A phenylalanine on a surface helix was the most distinctive residue of this site, which lay on a phosphomevalonate dehydratase small subunit-like domain-containing protein. The design set against it was a 74-residue minibinder. All structures and binding outcomes here were predicted in silico by a model, and none was measured.

Target sequence (possibly a single domain of the protein): MKQYKCHKISEGCAEAEAIVSGDHIMFYLMEPETGRVIESAHDLEGKSIAKKILIFPGGKGSSVVQADGLFQLNMHGNMPAAMIIQFPETVLVSSAIIMEIPMVDKVDPAFYQDVKDGDLVKVDATNGVVEIL

Starting binder: GLTAAGAEELIAEVAPYLERMEPVFRGRLERFLERDSGYPREDVLGMADIMVPVRYAYLRREILRAAAESAANQ

Predicted starting complex, target first:
Amino acid sequence: MKQYKCHKISEGCAEAEAIVSGDHIMFYLMEPETGRVIESAHDLEGKSIAKKILIFPGGKGSSVVQADGLFQLNMHGNMPAAMIIQFPETVLVSSAIIMEIPMVDKVDPAFYQDVKDGDLVKVDATNGVVEIL
Amino acid sequence: GLTAAGAEELIAEVAPYLERMEPVFRGRLERFLERDSGYPREDVLGMADIMVPVRYAYLRREILRAAAESAANQ
């Protein structure tokens, strides 16, 4: 079990399977009913982020596009269980806070070297800790 | 099933509901800003304003879809 410090953006705690992306996500280009990424050529294309620990660079698109996309996932119960973001910005940060989705950034760089897609990861945003279980 | 008249009544309730939720969203953002000075206050709080029309458009669309589905099943 390895622990890593991080910075709290949106409070909460979640434990789930990690899904790792190297590509920015446009949350509007998703199937809200499943949480599946439908953006062509995205490294998660065809995969669902629903109820997983989403590890990704950040969001992209306009304020409305990002907010609407994440909100639609939330209404279908298919938002990620928590988000570990490398390059946070106002729109996605505010959206996660409004929707009460746990979010952290500034995770110890060793985490990115150690974590693998599919690992069981616990995000304790409230206490600023991420664990690989 | 949901009738067209029932859909209009539900849609009329969406705006008052979202008006009640806006202070809740703003409060969450204000608490975040109290602990994090790295984000521009005006832009963060502006997201509460954006979320209201975003949610209204979605909820209205879903209510109309449900009414259309009910009519198709008659």

The phenylalanine, target Phe71, shared a helical patch with Ala67, Asp68, Gln72 and Met75, which the binder's second helix covered with Met51, Val54, Arg55 and Tyr58. Another target helix, from Thr90 to Met99, met Phe25, Arg28, Leu29 and Phe32 of the binder's first helix, Tyr39 of its connecting loop, and Met47 and Met51 of its second helix. Binder Arg35 and Asp36 formed hydrogen bonds with a target strand carrying His7, Lys8 and Ile9. Each variant was built from, and compared with, the best design so far, called the parent.

D36Y was predicted to bind more weakly than the starting design. In the binder's loop, Asp36 had formed a hydrogen bond with target His7. The tyrosine instead rested against His7 and bonded to the backbone of target Lys8, while the binder's second helix picked up contacts with target Ser63, Val64 and Thr90. These contacts did not explain the decline, though a bulky ring may have been awkward at this polar edge.

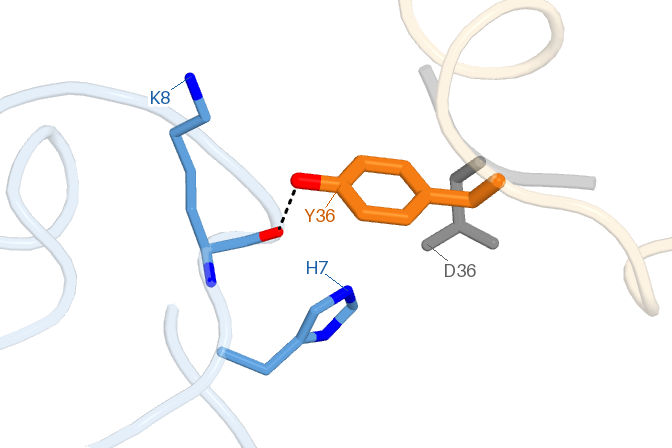
D36Y beside target His7 and Lys8, with the old side chain in gray, the new one in orange and target residues in blue. Each close-up shows one of several predicted models, with close polar atoms joined by dashes; the discussion ignores those that don't recur across predictions.

F32M+Y39L scored far below the parent. Binder Phe32 had sat on a hydrophobic patch formed by target Ile9, Val93 and Ile97, and binder Tyr39 had covered target Glu89, Thr90 and Val93. With both rings gone, the binder could not be placed reliably on the target. Broad aromatic surfaces probably suited this region better than smaller aliphatic chains, but the two mutations could not be judged separately.

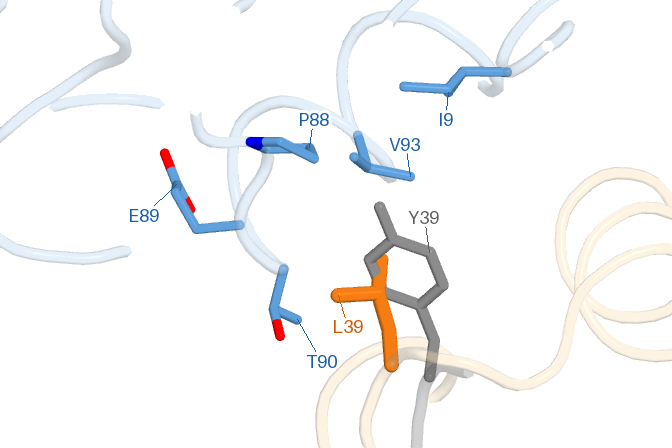
Y39L with target Ile9, Pro88, Glu89, Thr90 and Val93.

With Y39M alone, predicted binding was reduced. The methionine kept the loop in touch with target Glu89, Thr90 and Val93 and also reached Pro88. The binder's second helix added contacts too, including a hydrogen bond from its Val44 backbone to target Ser94. Touching more residues was evidently not enough, and a flat, rigid ring may have fitted this surface better than a flexible chain.

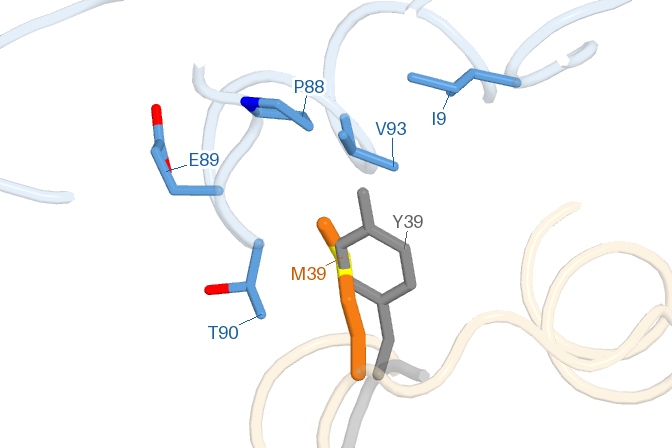
Y39M near target Ile9, Pro88, Glu89, Thr90 and Val93.

D36N+P40E was predicted to be neutral, and the parent was kept. Asn36 preserved the binder loop's hydrogen bond to target His7, suggesting that this contact did not need a negative charge. Binder Pro40 had only grazed target Thr90, and the glutamate that replaced it found no lasting partner.

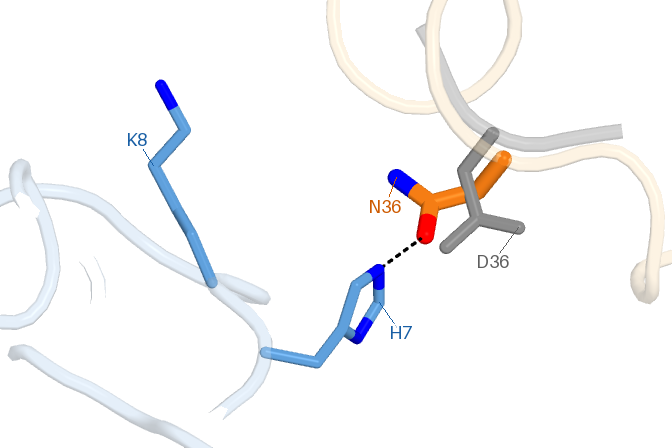
D36N next to target His7 and Lys8.

R28P gave a poorer predicted binder. From the binder's first helix, Arg28 had lain against target Ile97, Ile98 and Glu100, donating a hydrogen bond to the Ile98 backbone and forming a salt bridge with Glu100. Proline merely brushed Ile97, and new contacts along the binder's second helix did not compensate. Losing the arginine's interactions was a likely cause, although proline also tends to disturb helices.

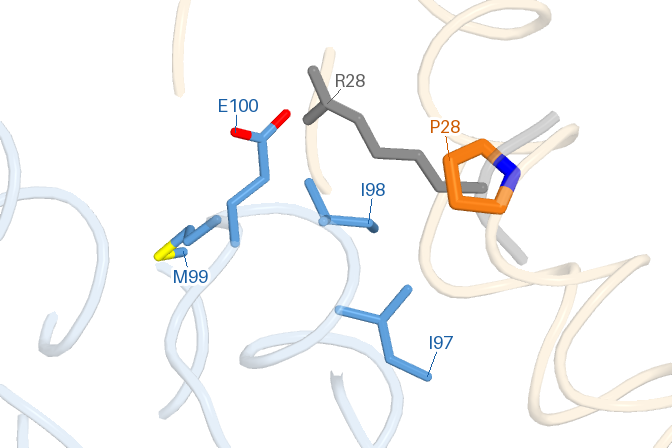
R28P opposite target Ile97, Ile98, Met99 and Glu100.

F25L+R28T scored below the parent. Binder Leu25 still met target Ile98, as the phenylalanine had, but Thr28 made only glancing contact with target Ile97, leaving neither the salt bridge nor the backbone hydrogen bond. Binder Met51 also lost touch with target Ala67. The leucine's share was unknown, but both replacements of Arg28 were consistent with a need for its reach and positive charge.

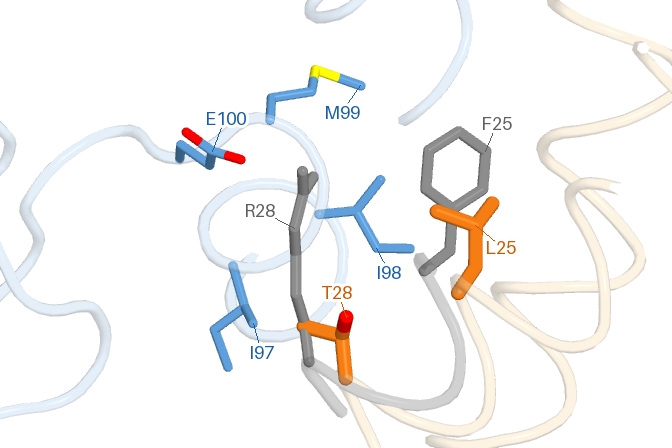
F25L+R28T with target Ile97, Ile98, Met99 and Glu100.

D43N+V44A was predicted to bind much more weakly. Both residues lay early in the binder's second helix, at the fringe of the interface, with Asp43 skimming target Thr90 and Val44 skimming Thr90 and Ser94. Neither replacement held a contact, and the binder sat differently on the target. Such light contacts hardly accounted for so large a loss, which may have been indirect, through the positioning of the helix.

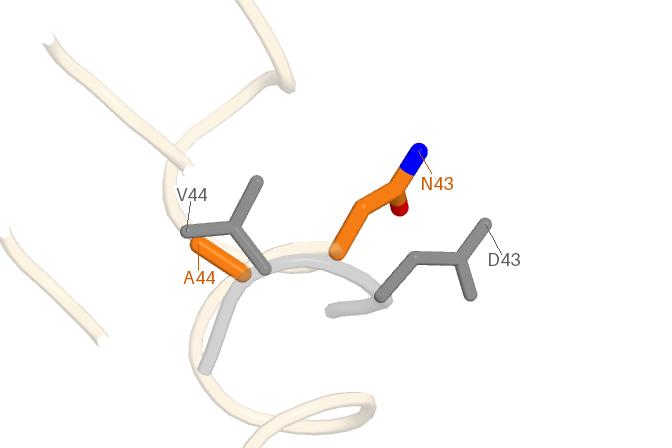
D43N+V44A, with the old binder superimposed on the new pose and no target residue near enough to show.

F25W+L59F was predicted to bind much more tightly and became the parent. In the first helix, Trp25 kept the contact with target Ile98 using a larger ring. In the second, Leu59 had scarcely reached target Met75, whereas Phe59 lay against both Met75 and Phe71. Binder Asp43, Met47 and Ile50 gained contacts with target Thr90, Ser63 and Val64 respectively, while binder Met51 left target Met99. Aromatic rings pair well with other rings and with methionine, so fuller hydrophobic coverage was a plausible reason, though neither mutation was tested alone.

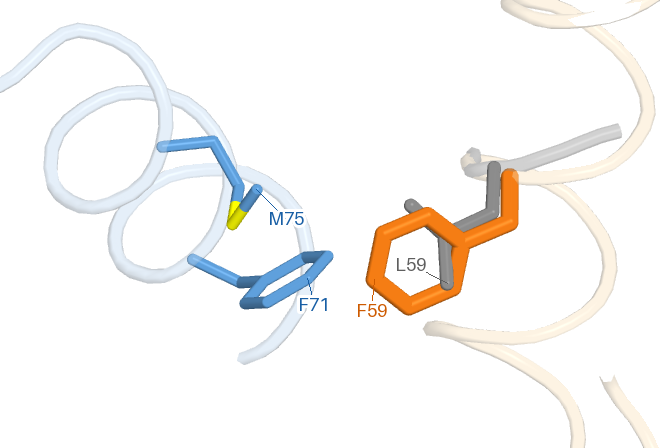
L59F beside target Phe71 and Met75.

F32Q+F59K was predicted to be strongly deleterious. It put a polar amide where binder Phe32 had covered target Ile9, Val93 and Ile97, and a charge where binder Phe59 had covered target Phe71 and Met75. No dependable bound arrangement emerged. Neither hydrophobic patch offered much to repay the cost of stripping water from a polar group, so either mutation, or both, could have been responsible.

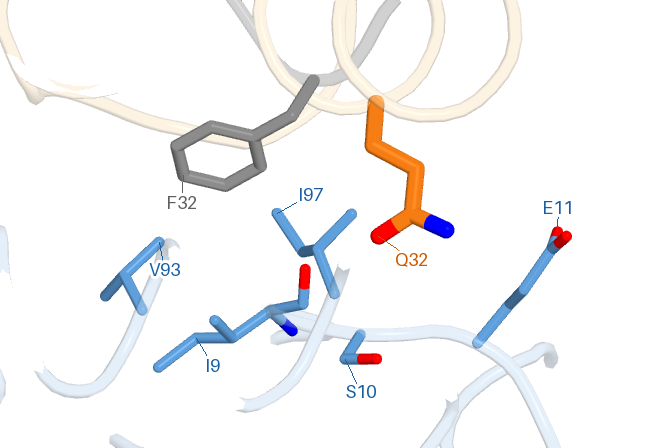
F32Q among target Ile9, Ser10, Glu11, Val93 and Ile97.

Y17Q left predicted binding unchanged and was not carried forward. This position in the binder's first helix made no persistent contact with the target as either tyrosine or glutamine, which probably explained why the ring could be removed.

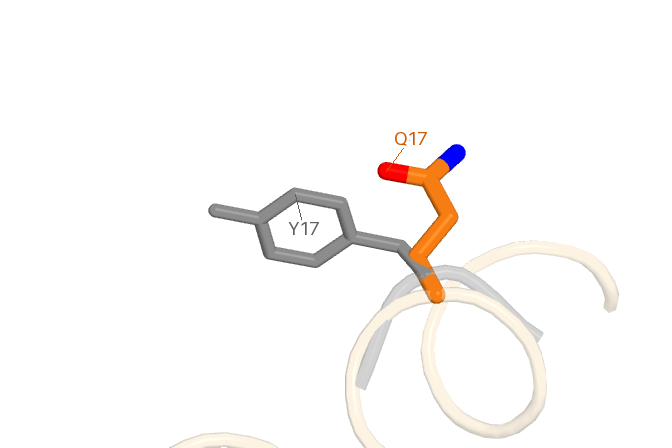
Y17Q, with no target residue close enough to appear.

M47I+V54S was a much poorer predicted binder. In the second helix, Met47 had touched target Ser63, Val91 and Ser94, and isoleucine kept Val91 and Ser94 but not Ser63. Binder Val54 had rested against target Asp68, and serine exchanged that packing for a hydrogen bond. The contact between binder Ile50 and target Val64 also disappeared. A hydrogen bond in competition with water may have been a poor substitute for nonpolar bulk, but this variant alone could not apportion the loss.

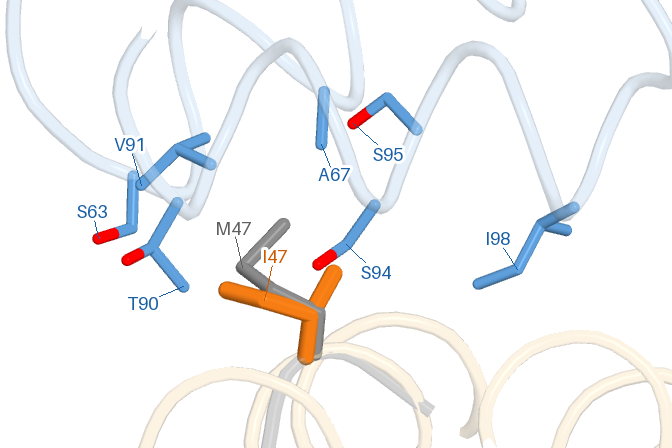
M47I with target Ser63, Ala67, Thr90, Val91, Ser94, Ser95 and Ile98.

With R55A, predicted binding was improved, and the mutation joined F25W+L59F in the parent. Arg55 in the second helix had leaned on target Phe71, and alanine maintained that contact. Binder Met51 now reached target Phe71 and Met99, and binder Arg28 regained its packing against target Ile98, although binder Asp43 and Met47 lost target Thr90 and Ser63 respectively. Removing a long, charged side chain may have let the neighboring hydrophobic groups settle more closely around Phe71.

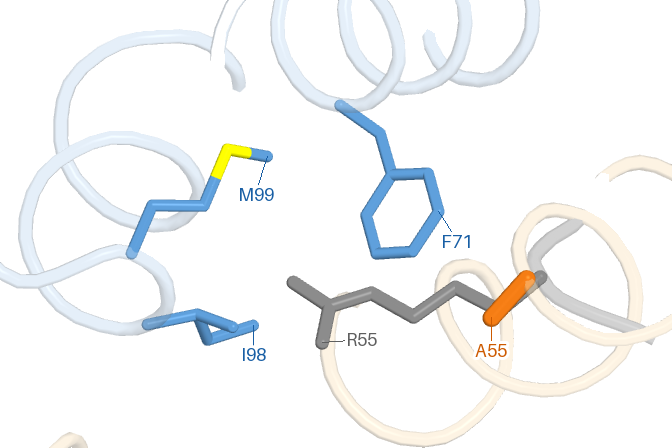
R55A near target Phe71, Ile98 and Met99.

D36E+M47Q scored about level with the new parent and was set aside. Binder Glu36 retained the hydrogen bond to target His7. Binder Gln47 stayed against target Val91 and Ser94, reached Ile98, and formed hydrogen bonds with Ser95 and the backbone of Ser63. Other contacts came and went, with binder Val54, for example, parting from target Phe71. The new hydrogen bonds may only have repaid the cost of burying an amide.

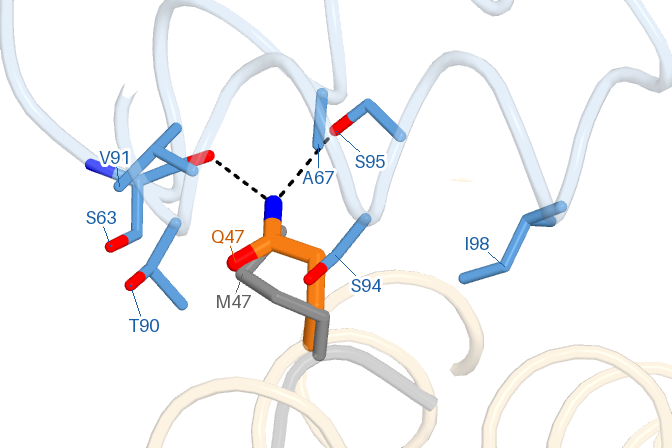
M47Q amid target Ser63, Ala67, Thr90, Val91, Ser94, Ser95 and Ile98.

V44I was predicted to be neutral, so the parent stood. In this parent, binder Val44 rested on target Thr90, and the extra carbon of isoleucine extended the contact to Val93. Binder Pro40 and Asp43 also met Thr90, while binder Met51 lost target Ser95. A little more bulk at this edge seemed to be tolerated without being rewarded.

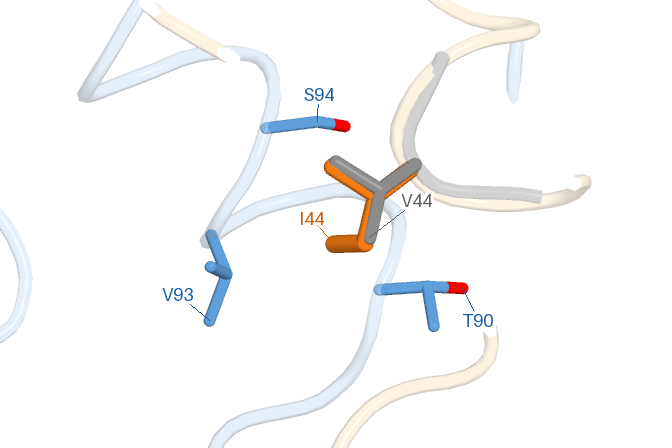
V44I beside target Thr90, Val93 and Ser94.

V24L made no appreciable difference to predicted binding and was not kept. Neither valine nor leucine engaged the target from this position in the first helix. Elsewhere, binder Asp43 gained a contact with target Thr90, and the hydrogen bond from binder Asp36 to target His7 lapsed at no evident cost.

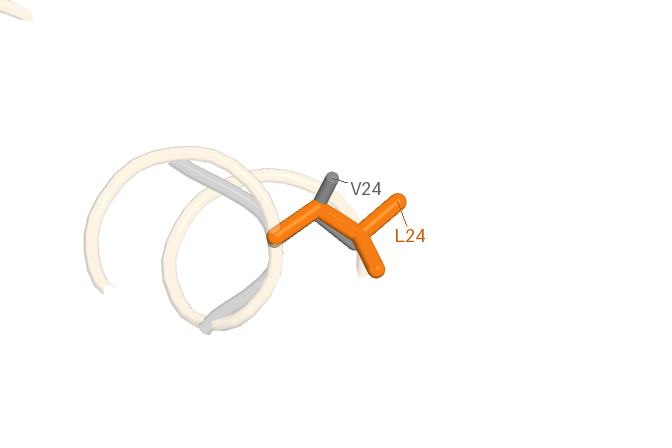
V24L, with no target residue within drawing range.

M47I on its own was predicted to bind about as tightly as the parent, which was retained. Isoleucine met target Val91 and Ser94 as methionine had, and binder Asp36 again lost its bond to target His7. This pointed to V54S, or to the combination, as the source of the large drop with M47I+V54S. The comparison was imperfect, because the earlier parent still carried Arg55 and its Met47 also touched target Ser63.

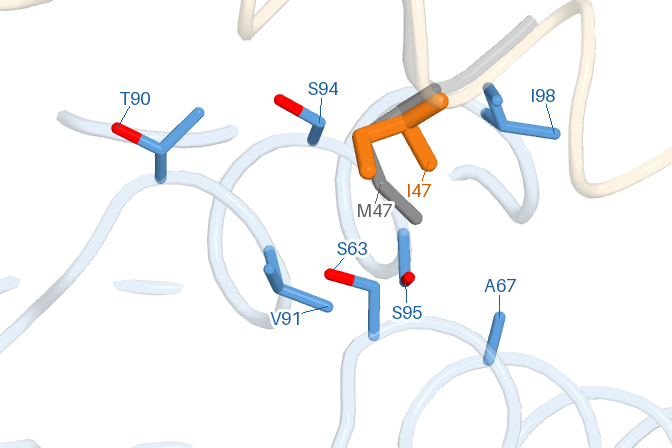
M47I facing target Ser63, Ala67, Thr90, Val91, Ser94, Ser95 and Ile98.

For D36P, predicted binding was unchanged, and the mutation was not adopted. Proline in the binder's loop gave up the hydrogen bond to target His7 and held no other contact. Binder Arg35 stopped leaning on target Lys8, while binder Trp25 reached target Phe71. The His7 bond therefore appeared dispensable, and the earlier loss with D36Y more likely arose from the tyrosine itself.

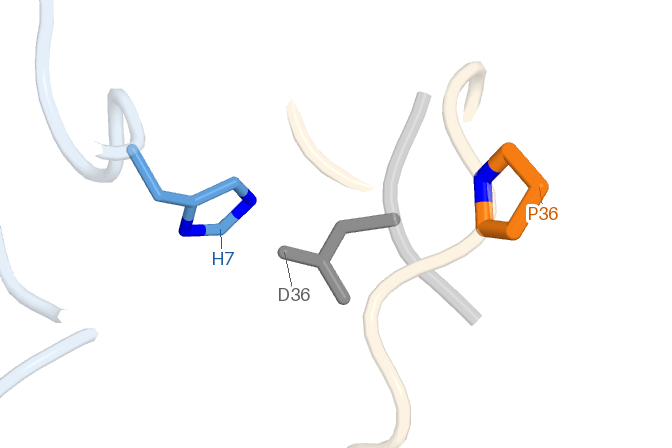
D36P next to target His7.

The best design overall was F25W+L59F+R55A. It was predicted to bind much more tightly than the starting design, and its interface was modelled with confidence.

Final binder: GLTAAGAEELIAEVAPYLERMEPVWRGRLERFLERDSGYPREDVLGMADIMVPVAYAYFRREILRAAAESAANQ

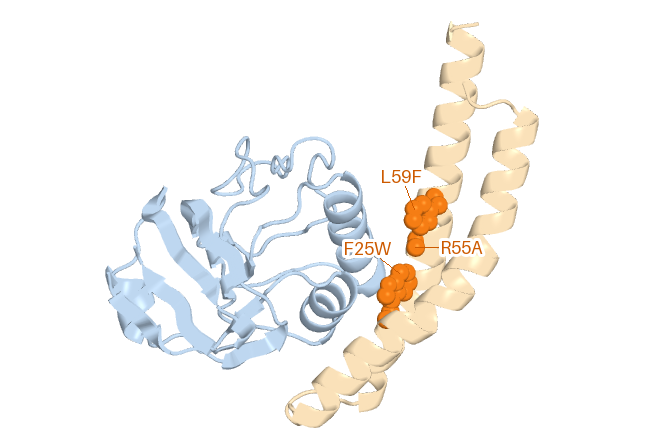
The whole final complex, with the target in pale blue, the binder in pale orange and the side chains that differ from the start as orange spheres.

Taken together, the predictions favored broad hydrophobic coverage of the target's helices. Around target Phe71 and Met75, the preferred binder offered aromatic rings at Tyr58 and Phe59, nonpolar packing from Met51 and Val54, and a small, uncharged alanine in place of arginine at position 55. Along target Val93, Ile97 and Ile98, it offered Trp25, Leu29, Phe32 and Tyr39, with the long, positive Arg28 reaching target Glu100 and the Ile98 backbone. The gain from Trp25 and Phe59 belonged to the pair, and the case for Leu29, Met51 and Tyr58 rested on contacts alone.

The predictions disfavored short replacements for binder Arg28, methionine at position 39 and tyrosine at 36. The largest losses came from paired mutations that removed Phe32 along with another interface ring, put serine at 54 alongside isoleucine at 47, or altered Asp43 and Val44 together. Binder positions 17, 24, 40 and 47 left room for variation, as did position 36 with asparagine, glutamate or proline, and no variant that added hydrogen bonds improved predicted binding.